# Interface edits to a minibinder against a bacterial recombinase

The binder covered a largely helical surface of a bacterial recombinase family protein, where aliphatic and aromatic side chains lay among charged ones and a strand and nearby loops completed the site. All structures and binding effects described here were predicted computationally, and none was measured.

Target sequence: MARKSRKHPELTIPVSKDTVGYIRLSVLNRDPHGSVENQRLMIEEWGRQHQTPIMRYYIDNGFSGKRFDRPAFQEMLRDIEKSKIDCVVVKDLSRLGRDYITVGYYLEMFFPSKNVQFVSINDQFDTTDGITNRDKS

Starting binder, 66 residues: MDDVEAAVDREERERPLSPSSARTMRALIGMARRQAVEDNAGPGEIRAMARSLLELLAILVRRHAQ

Predicted structure:
Amino acid sequence: MARKSRKHPELTIPVSKDTVGYIRLSVLNRDPHGSVENQRLMIEEWGRQHQTPIMRYYIDNGFSGKRFDRPAFQEMLRDIEKSKIDCVVVKDLSRLGRDYITVGYYLEMFFPSKNVQFVSINDQFDTTDGITNRDKS
Amino acid sequence: MDDVEAAVDREERERPLSPSSARTMRALIGMARRQAVEDNAGPGEIRAMARSLLELLAILVRRHAQ
């Protein structure tokens, strides 16, 4: 049946952000807390804490962070290009990638240019959060 | 990594780097430090990480100066 993890009958006003989780696990996963299910649980809890249901998970199981031609990652990028995604949530920045210039490109150019919020839970990083009142101009 | 962090602090203080881009750089520095520990990285690998981060910093500084 439905996993009513975030169904709430009194909330008739829909949450406006289409939020997704991105999960990546390398071929040799040596982190027992980094499994696909544990990453999913962490992202689900973030969604609960922020009243933001997670619409979908994009999962690249067994893929290196040094390459970006991962199937689920590329599907997520295509959905972003189609304006289907407003926010991406990951466990930590290393899920996105390990090439700092390419990761920097996504964080500083790609996601902002598509009006996509990006959240990394363990890095306490949120492109719409934590910015000082003095960071305009 | 301390030299990269100092460079980010300097560029934010001198205002060619926005506070949001500085937050991005600090997050990536943190990721690099964790990777170095997890991978038991040697000095050459750590220098390569730092060089890559400094290259990104230069790109971001140049964008904001334009």
């Amino acid at each position: 049946m439905a996993r009513k993890s975030r169904k709430h009958p009194e909330l008739t006003i829909p949450v406006s952000k289409d939020t997704v989780g991105y999960i990546r696990l390398s071929v040799l996963n040596r982190d027992p807390h980094g499994s696909v299910e544990n990453q999913r649980l962490m992202i689900e809890e973030w969604g609960r804490q922020h009243q933001t249901p997670i619409m979908r998970y994009y999962i690249d199981n067994g893929f290196s962070g040094k390459r970006f031609d991962r199937p689920a990652f590329q599907e997520m990028l295509r959905d972003i290009e189609k304006s289907k995604i407003d926010c991406v949530v990951v466990k930590d920045l290393s899920r996105l990638g390990r090439d700092y210039i390419t990761v920097g490109y996504y964080l500083e150019m790609f996601f902002p240019s598509k009006n996509v919020q990006f959240v990394s839970i363990n890095d306490q990083f949120d492109t719409t959060d934590g910015i000082t009142n003095r960071d305009k101009s | 990594m301390d030299d990269v962090e100092a460079a980010v602090d300097r560029e934010e203080r001198e205002r060619p780097l926005s506070p949001s881009s500085a937050r991005t750089m600090r997050a990536l520095i943190g990721m690099a430090r964790r990777q170095a520990v997890e991978d038991n990285a040697g000095p050459g690998e750590i220098r390569a990480m730092a060089r890559s981060l400094l290259e990104l910093l230069a790109i971001l500084v140049r964008r904001h100066a334009q």

Binder helix 2 lay across target L93, S94, Y100, L107 and F125, with polar links to R98, E108 and D123. Helix 3 covered target Y100, I101, G104, E108 and M109. Each step was made on the best design so far, called the reference, and compared with it. Every edit was in the binder.

## Step 1: M49→A

M49, in helix 3, rested against target Y100. With alanine in its place, the design ranked about the same, and the reference was kept. A49 still reached Y100, suggesting that the rest of the methionine side chain added little.

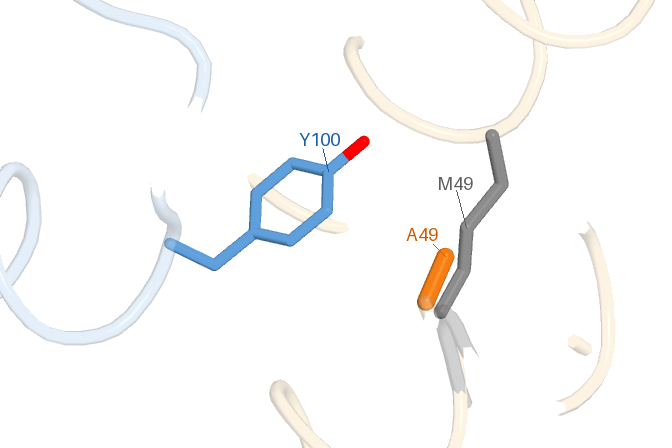
M49→A beside target Y100, with the old side chain in gray, the new one in orange and the target in blue. Throughout, dashed lines are the polar contacts of just the one model drawn; the text follows the consensus of the predictions, so the two can differ.

## Step 2: E55→M and L60→M

In helix 3, E55 lay against target I101 and L60 against target E108. The double methionine variant ranked far worse. Both new residues kept those partners, while binder T24 lost target F125 and binder R23 gained a hydrogen bond to the backbone of target T127. These changes in helix 2 may reflect a shifted fit, but did not clearly explain so large a drop.

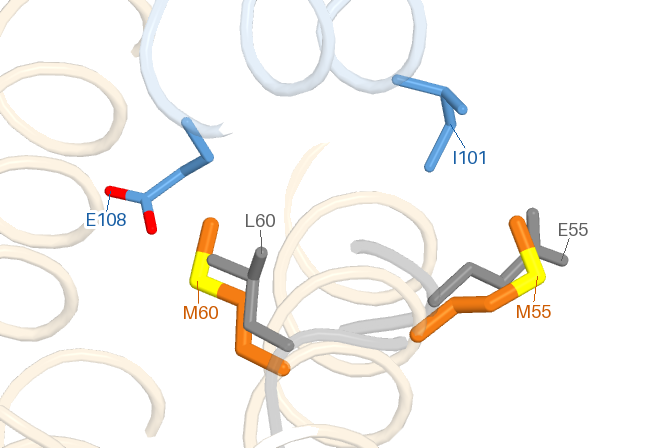
E55→M and L60→M with target I101 and E108.

## Step 3: Q35→L and M49→S

Q35, in helix 2, touched target R98 and hydrogen-bonded to target Y100, which M49 also contacted. Together the edits were predicted to strengthen binding, and both entered the reference. L35 gave up the hydrogen bond but packed against S94 as well as R98, while S49 only grazed Y100. Leucine may suit the aliphatic stretch of the arginine, although its effect was not separated from that of the serine.

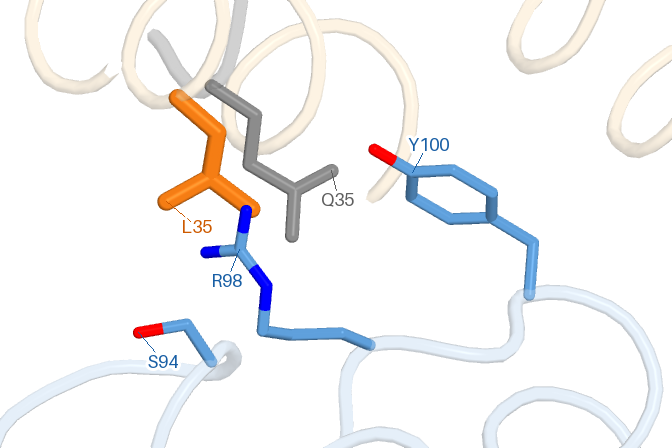
Q35→L with target S94, R98 and Y100.

## Step 4: S21→H and L28→Y

In helix 2, S21 formed a hydrogen bond with target E108, and L28 leaned on target Y100. The variant was far inferior by the score. It could not be placed reliably on the target, so its contacts were unknown. Losing the serine hydroxyl or crowding the interface with rings could each have contributed.

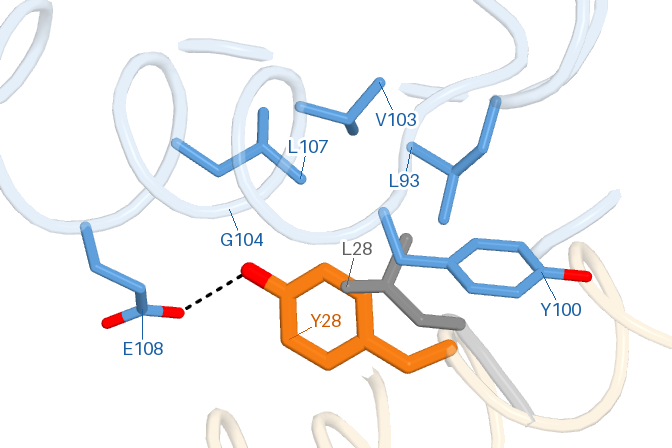
L28→Y among target L93, Y100, V103, G104 and L107.

## Step 5: R23→Q and M31→L

R23 hydrogen-bonded to the backbone of target D129, and M31, further along helix 2, sat against target L93, S94 and Y100. The modelled interaction got weaker. Q23 merely brushed target F125. L31 kept the methionine's partners, but binder L35, S52 and I59 lost contact with target S94, Y100 and I101, respectively. The missing hydrogen bond or a poorer fit of branched leucine may have loosened the packing.

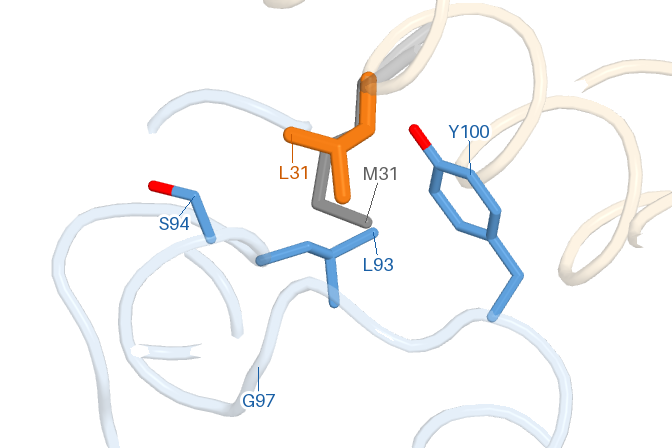
M31→L with target L93, S94, G97 and Y100.

## Step 6: E55→A and L60→E

These edits removed an acid from position 55, which touched target I101, and put one at position 60, which touched target E108. The design ranked far worse and had no dependable bound arrangement. Repulsion between binder E60 and target E108 was a plausible cause, though reduced packing at position 55 could also have mattered.

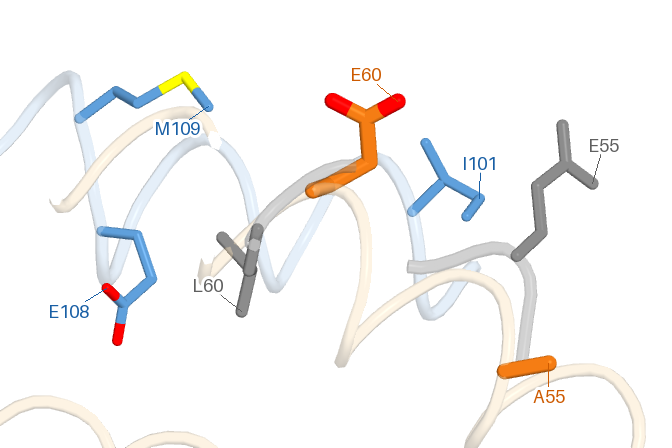
E55→A and L60→E, drawn on the reference's pose, with target I101, E108 and M109.

## Step 7: R23→H and L28→A

In the reference, R23 bonded to the backbone of target D129 and L28 contacted target Y100. Replacing both was predicted to weaken binding greatly. H23 lay on target F125 without the backbone bond, and A28 scarcely reached target L93 and Y100. Binder L56 gained target I101, but binder T24 lost F125 and binder S52 lost Y100. Alanine probably left the middle of the interface underfilled, and histidine may have been too short to stand in for arginine.

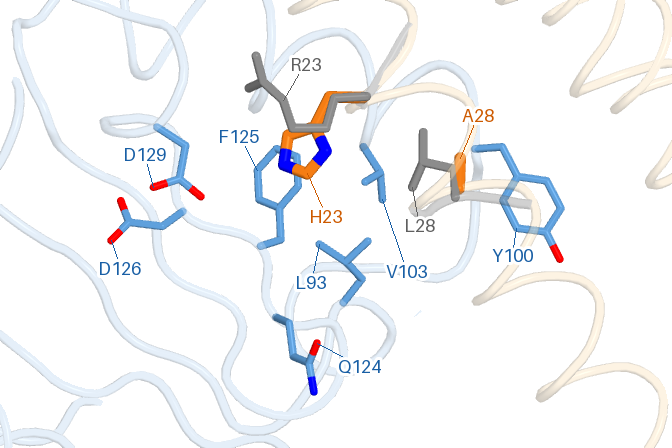
R23→H and L28→A with target L93, Y100, F125 and D129.

## Step 8: E11→A

E11, in helix 1, had no persistent contact with the target. The alanine variant ranked better and became the reference. A11 had no lasting contact either, so the interface did not explain the gain. Alanine favors helices and may have steadied the binder's own fold.

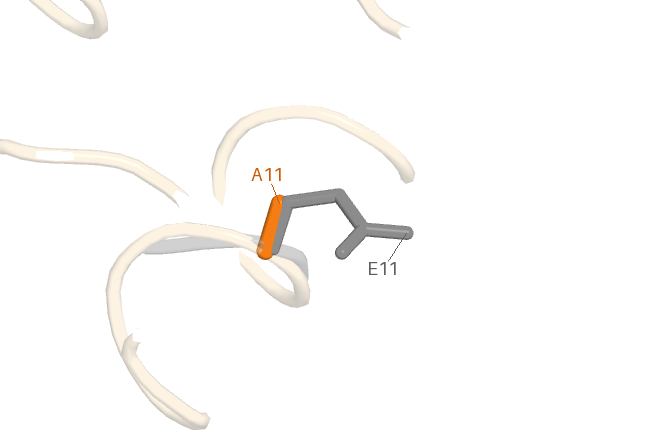
E11→A, with no target residue close enough to draw.

## Step 9: R34→E and L60→K

R34, in helix 2, formed a salt bridge with target D123, while L60 rested on target E108. By the score, the pair was far inferior, and its position on the target was uncertain. Reversing the charge at position 34 would be expected to turn attraction to D123 into repulsion. Lysine might in principle pair with E108, but whether it helped or hurt could not be determined.

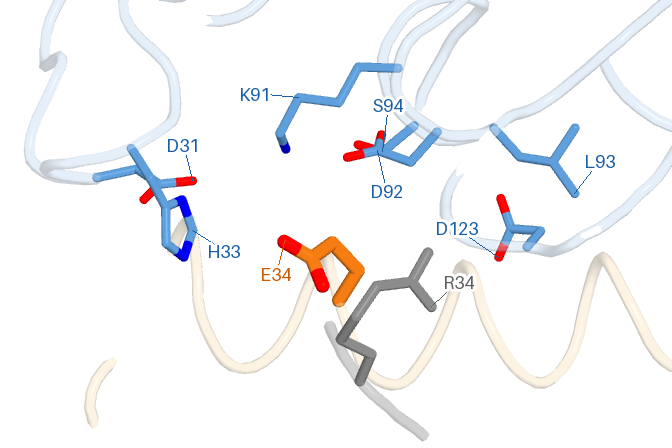
R34→E with target K91, D92, L93, S94 and D123.

## Step 10: A32→E and E55→R

A32, in helix 2, sat against target Y100, and E55 against target I101. This combination ranked worse. E32 kept the packing and added a hydrogen bond to Y100, and R55 stayed on I101. Binder R23, however, lost the hydrogen bond it made in the current reference to the backbone of target D126. The cost of partly burying a carboxylate may have outweighed the new bond, though the charge reversal at position 55 was another candidate.

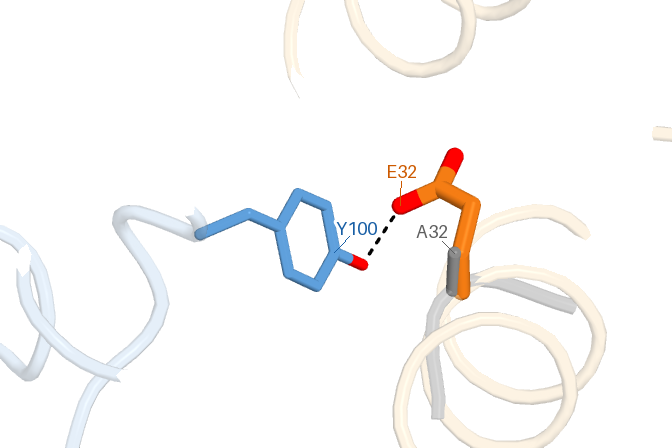
A32→E beside target Y100.

## Step 11: A32→L and L35→K

A32 touched target Y100, and L35, a turn away, covered target S94 and R98. With both replaced, the modelled interaction got much weaker. L32 still met Y100, but K35 hardly touched R98, and binder R23 again lost its bond to target D126. Lysine probably traded useful packing for repulsion from the arginine, and extra bulk at position 32 may have displaced the helix.

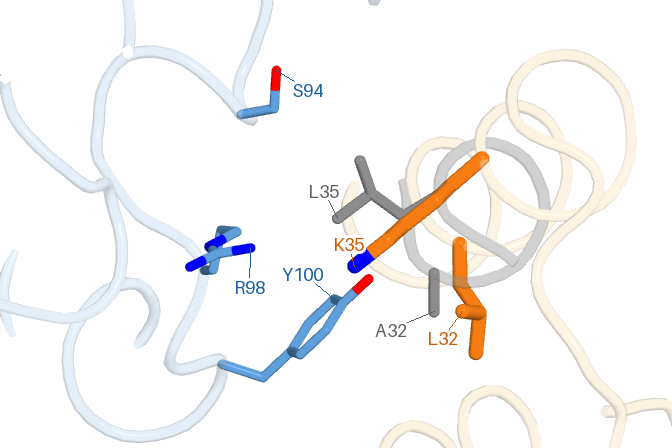
A32→L and L35→K with target S94, R98 and Y100.

## Step 12: R23→M and L28→Q

R23 bonded to the backbone of target D126 and lay against D129, while L28 lightly touched target L93, Y100, V103, G104 and L107. The edited design was inferior by the score. M23 packed against target F125 and D129, and Q28 contacted Y100 and V103 and hydrogen-bonded to the Y100 backbone. That bond apparently did not make up for losing the arginine's bond, placing an amide in nonpolar surroundings, or both.

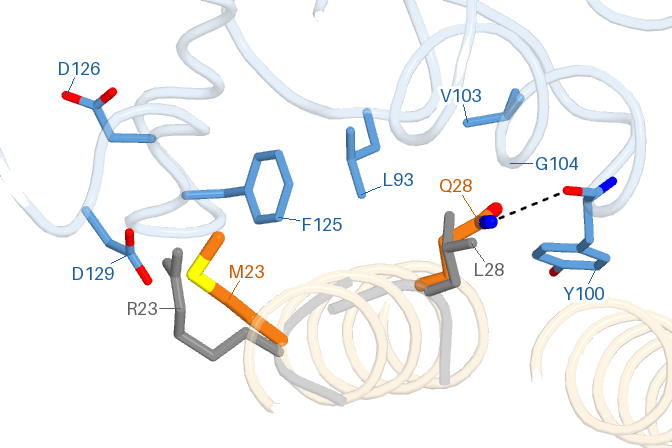
R23→M and L28→Q with target Y100, V103, F125, D126 and D129.

## Step 13: A27→P and A32→M

These helix 2 alanines faced aromatic rings, A27 on target F125 and A32 on target Y100. The edits were predicted to weaken binding sharply. Each new residue retained its partner, but the bond from binder R23 to target D126 disappeared. Proline lacks the amide hydrogen used in helical bonding and may have distorted the helix. The same bond had also gone in both earlier variants that enlarged position 32, hinting at limited room there.

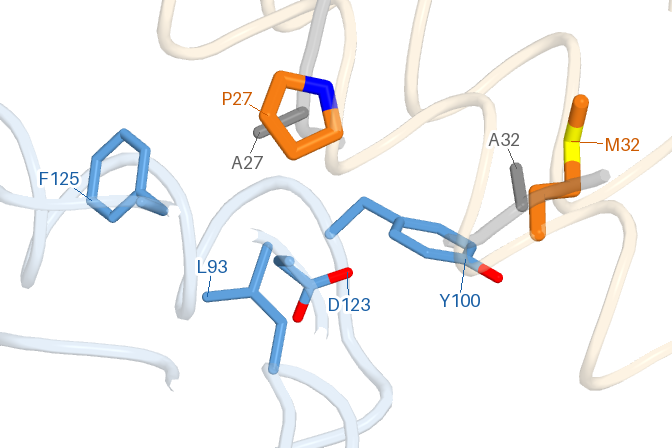
A27→P and A32→M with target L93, Y100, D123 and F125.

## Step 14: L28→Y

L28, loosely surrounded by target L93, Y100, V103, G104 and L107, was now changed alone. The variant ranked far worse, and no reliable placement emerged. Tyrosine was thus sufficient for a large drop without the S21→H edit of step 4. Its rigid ring and hydroxyl probably could not be accommodated in this mostly nonpolar space.

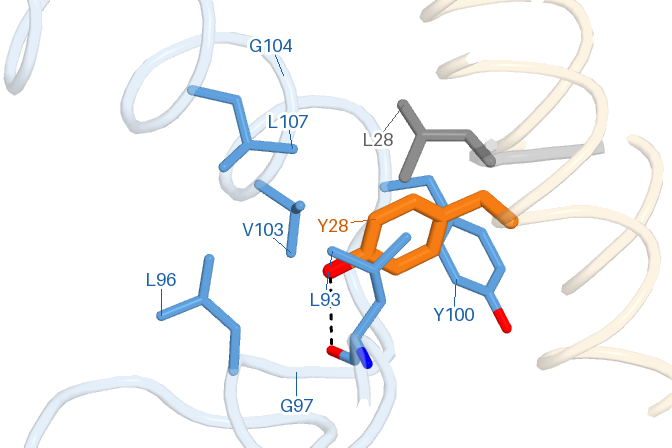
L28→Y among target L93, L96, Y100, V103 and L107.

## Step 15: R23→Y and L53→Q

R23 engaged target D126 and D129, and L53, in helix 3, packed against target Y100. The modelled interaction became far weaker. Y23 nevertheless kept the D126 backbone bond and spread over target F125, D129 and G130, while Q53 touched target Y100 and I101 and bonded to the Y100 backbone. Along helix 3, binder A50 and L54 gained Y100 and L57 gained target G104, whereas binder L56, I59 and L60 lost their partners. This pattern suggested that helix 3 had turned or slid, perhaps because position 53 had become polar.

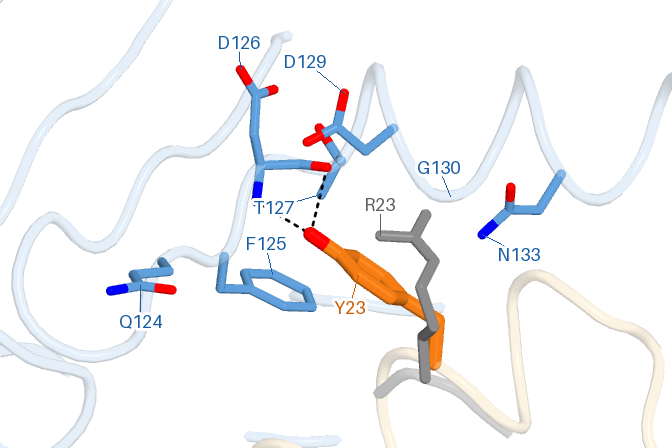
R23→Y with target F125, D126, D129 and G130.

## Step 16: P16→L and A50→E

Neither P16, in a loop, nor A50, in helix 3, touched the target consistently. The variant was superior by the score, and both edits were kept. L16 and E50 also lacked stable target contacts, leaving the gain unexplained by the interface. Altered loop geometry or surface charge may have acted indirectly.

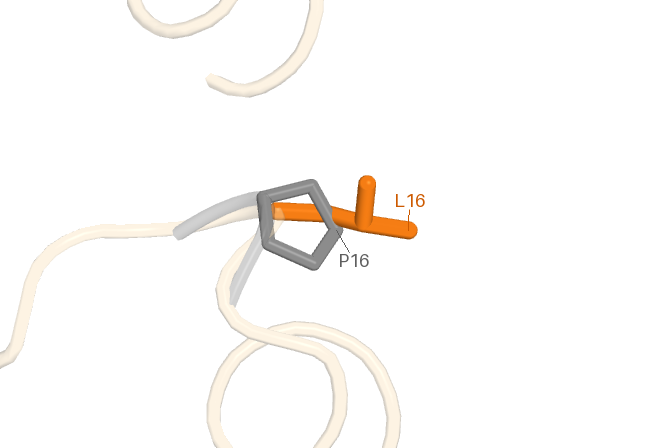
P16→L, with no target residue near enough to be shown.

## Final design

The best design overall came from step 16. It carried E11→A, P16→L, Q35→L, M49→S and A50→E, ranked far better than the start, and had a confidently predicted interface.

Final binder: MDDVEAAVDRAERERLLSPSSARTMRALIGMARRLAVEDNAGPGEIRASERSLLELLAILVRRHAQ

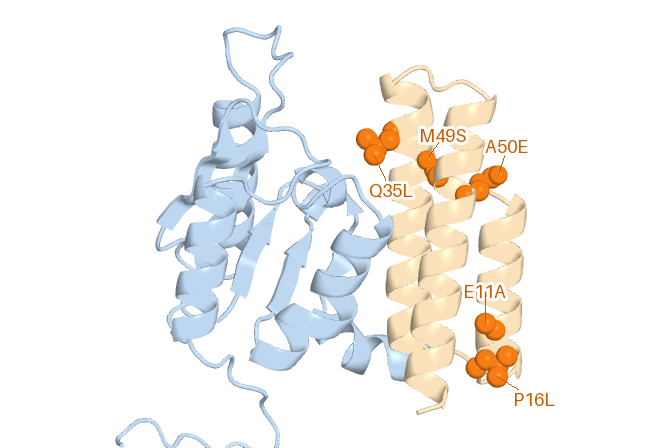
The final complex, with the target in pale blue, the binder in pale orange and side chains that differ from the start as orange spheres.

## What the predictions favored at this site

The predictions favored a closely fitted nonpolar core around target Y100, formed by binder L28, M31, A32 and L53, with L35 on target S94 and R98. Position 28 appeared to need a medium-sized aliphatic side chain: tyrosine alone ranked far worse, and pairs containing alanine or glutamine there also lost ground. Alanine seemed to suit binder positions 27 and 32 against the aromatic rings, and every variant replacing binder L60 ranked far worse, although these inferences rested on paired edits. Position 49 tolerated small residues.

Around this core, the favored binder had the hydroxyls of S21 and T24 bonded to target E108, R34 paired with target D123, and D39 paired with target R98; T24 and D39 were never varied. It also kept arginine at position 23, near target D126 and D129. Edits away from the interface improved the ranking twice, whereas added hydrogen bonds to Y100 never accompanied an improvement. On balance, the predictions argued against polar or oversized residues in the core, proline within helix 2, and like charges facing target R98, E108 or D123.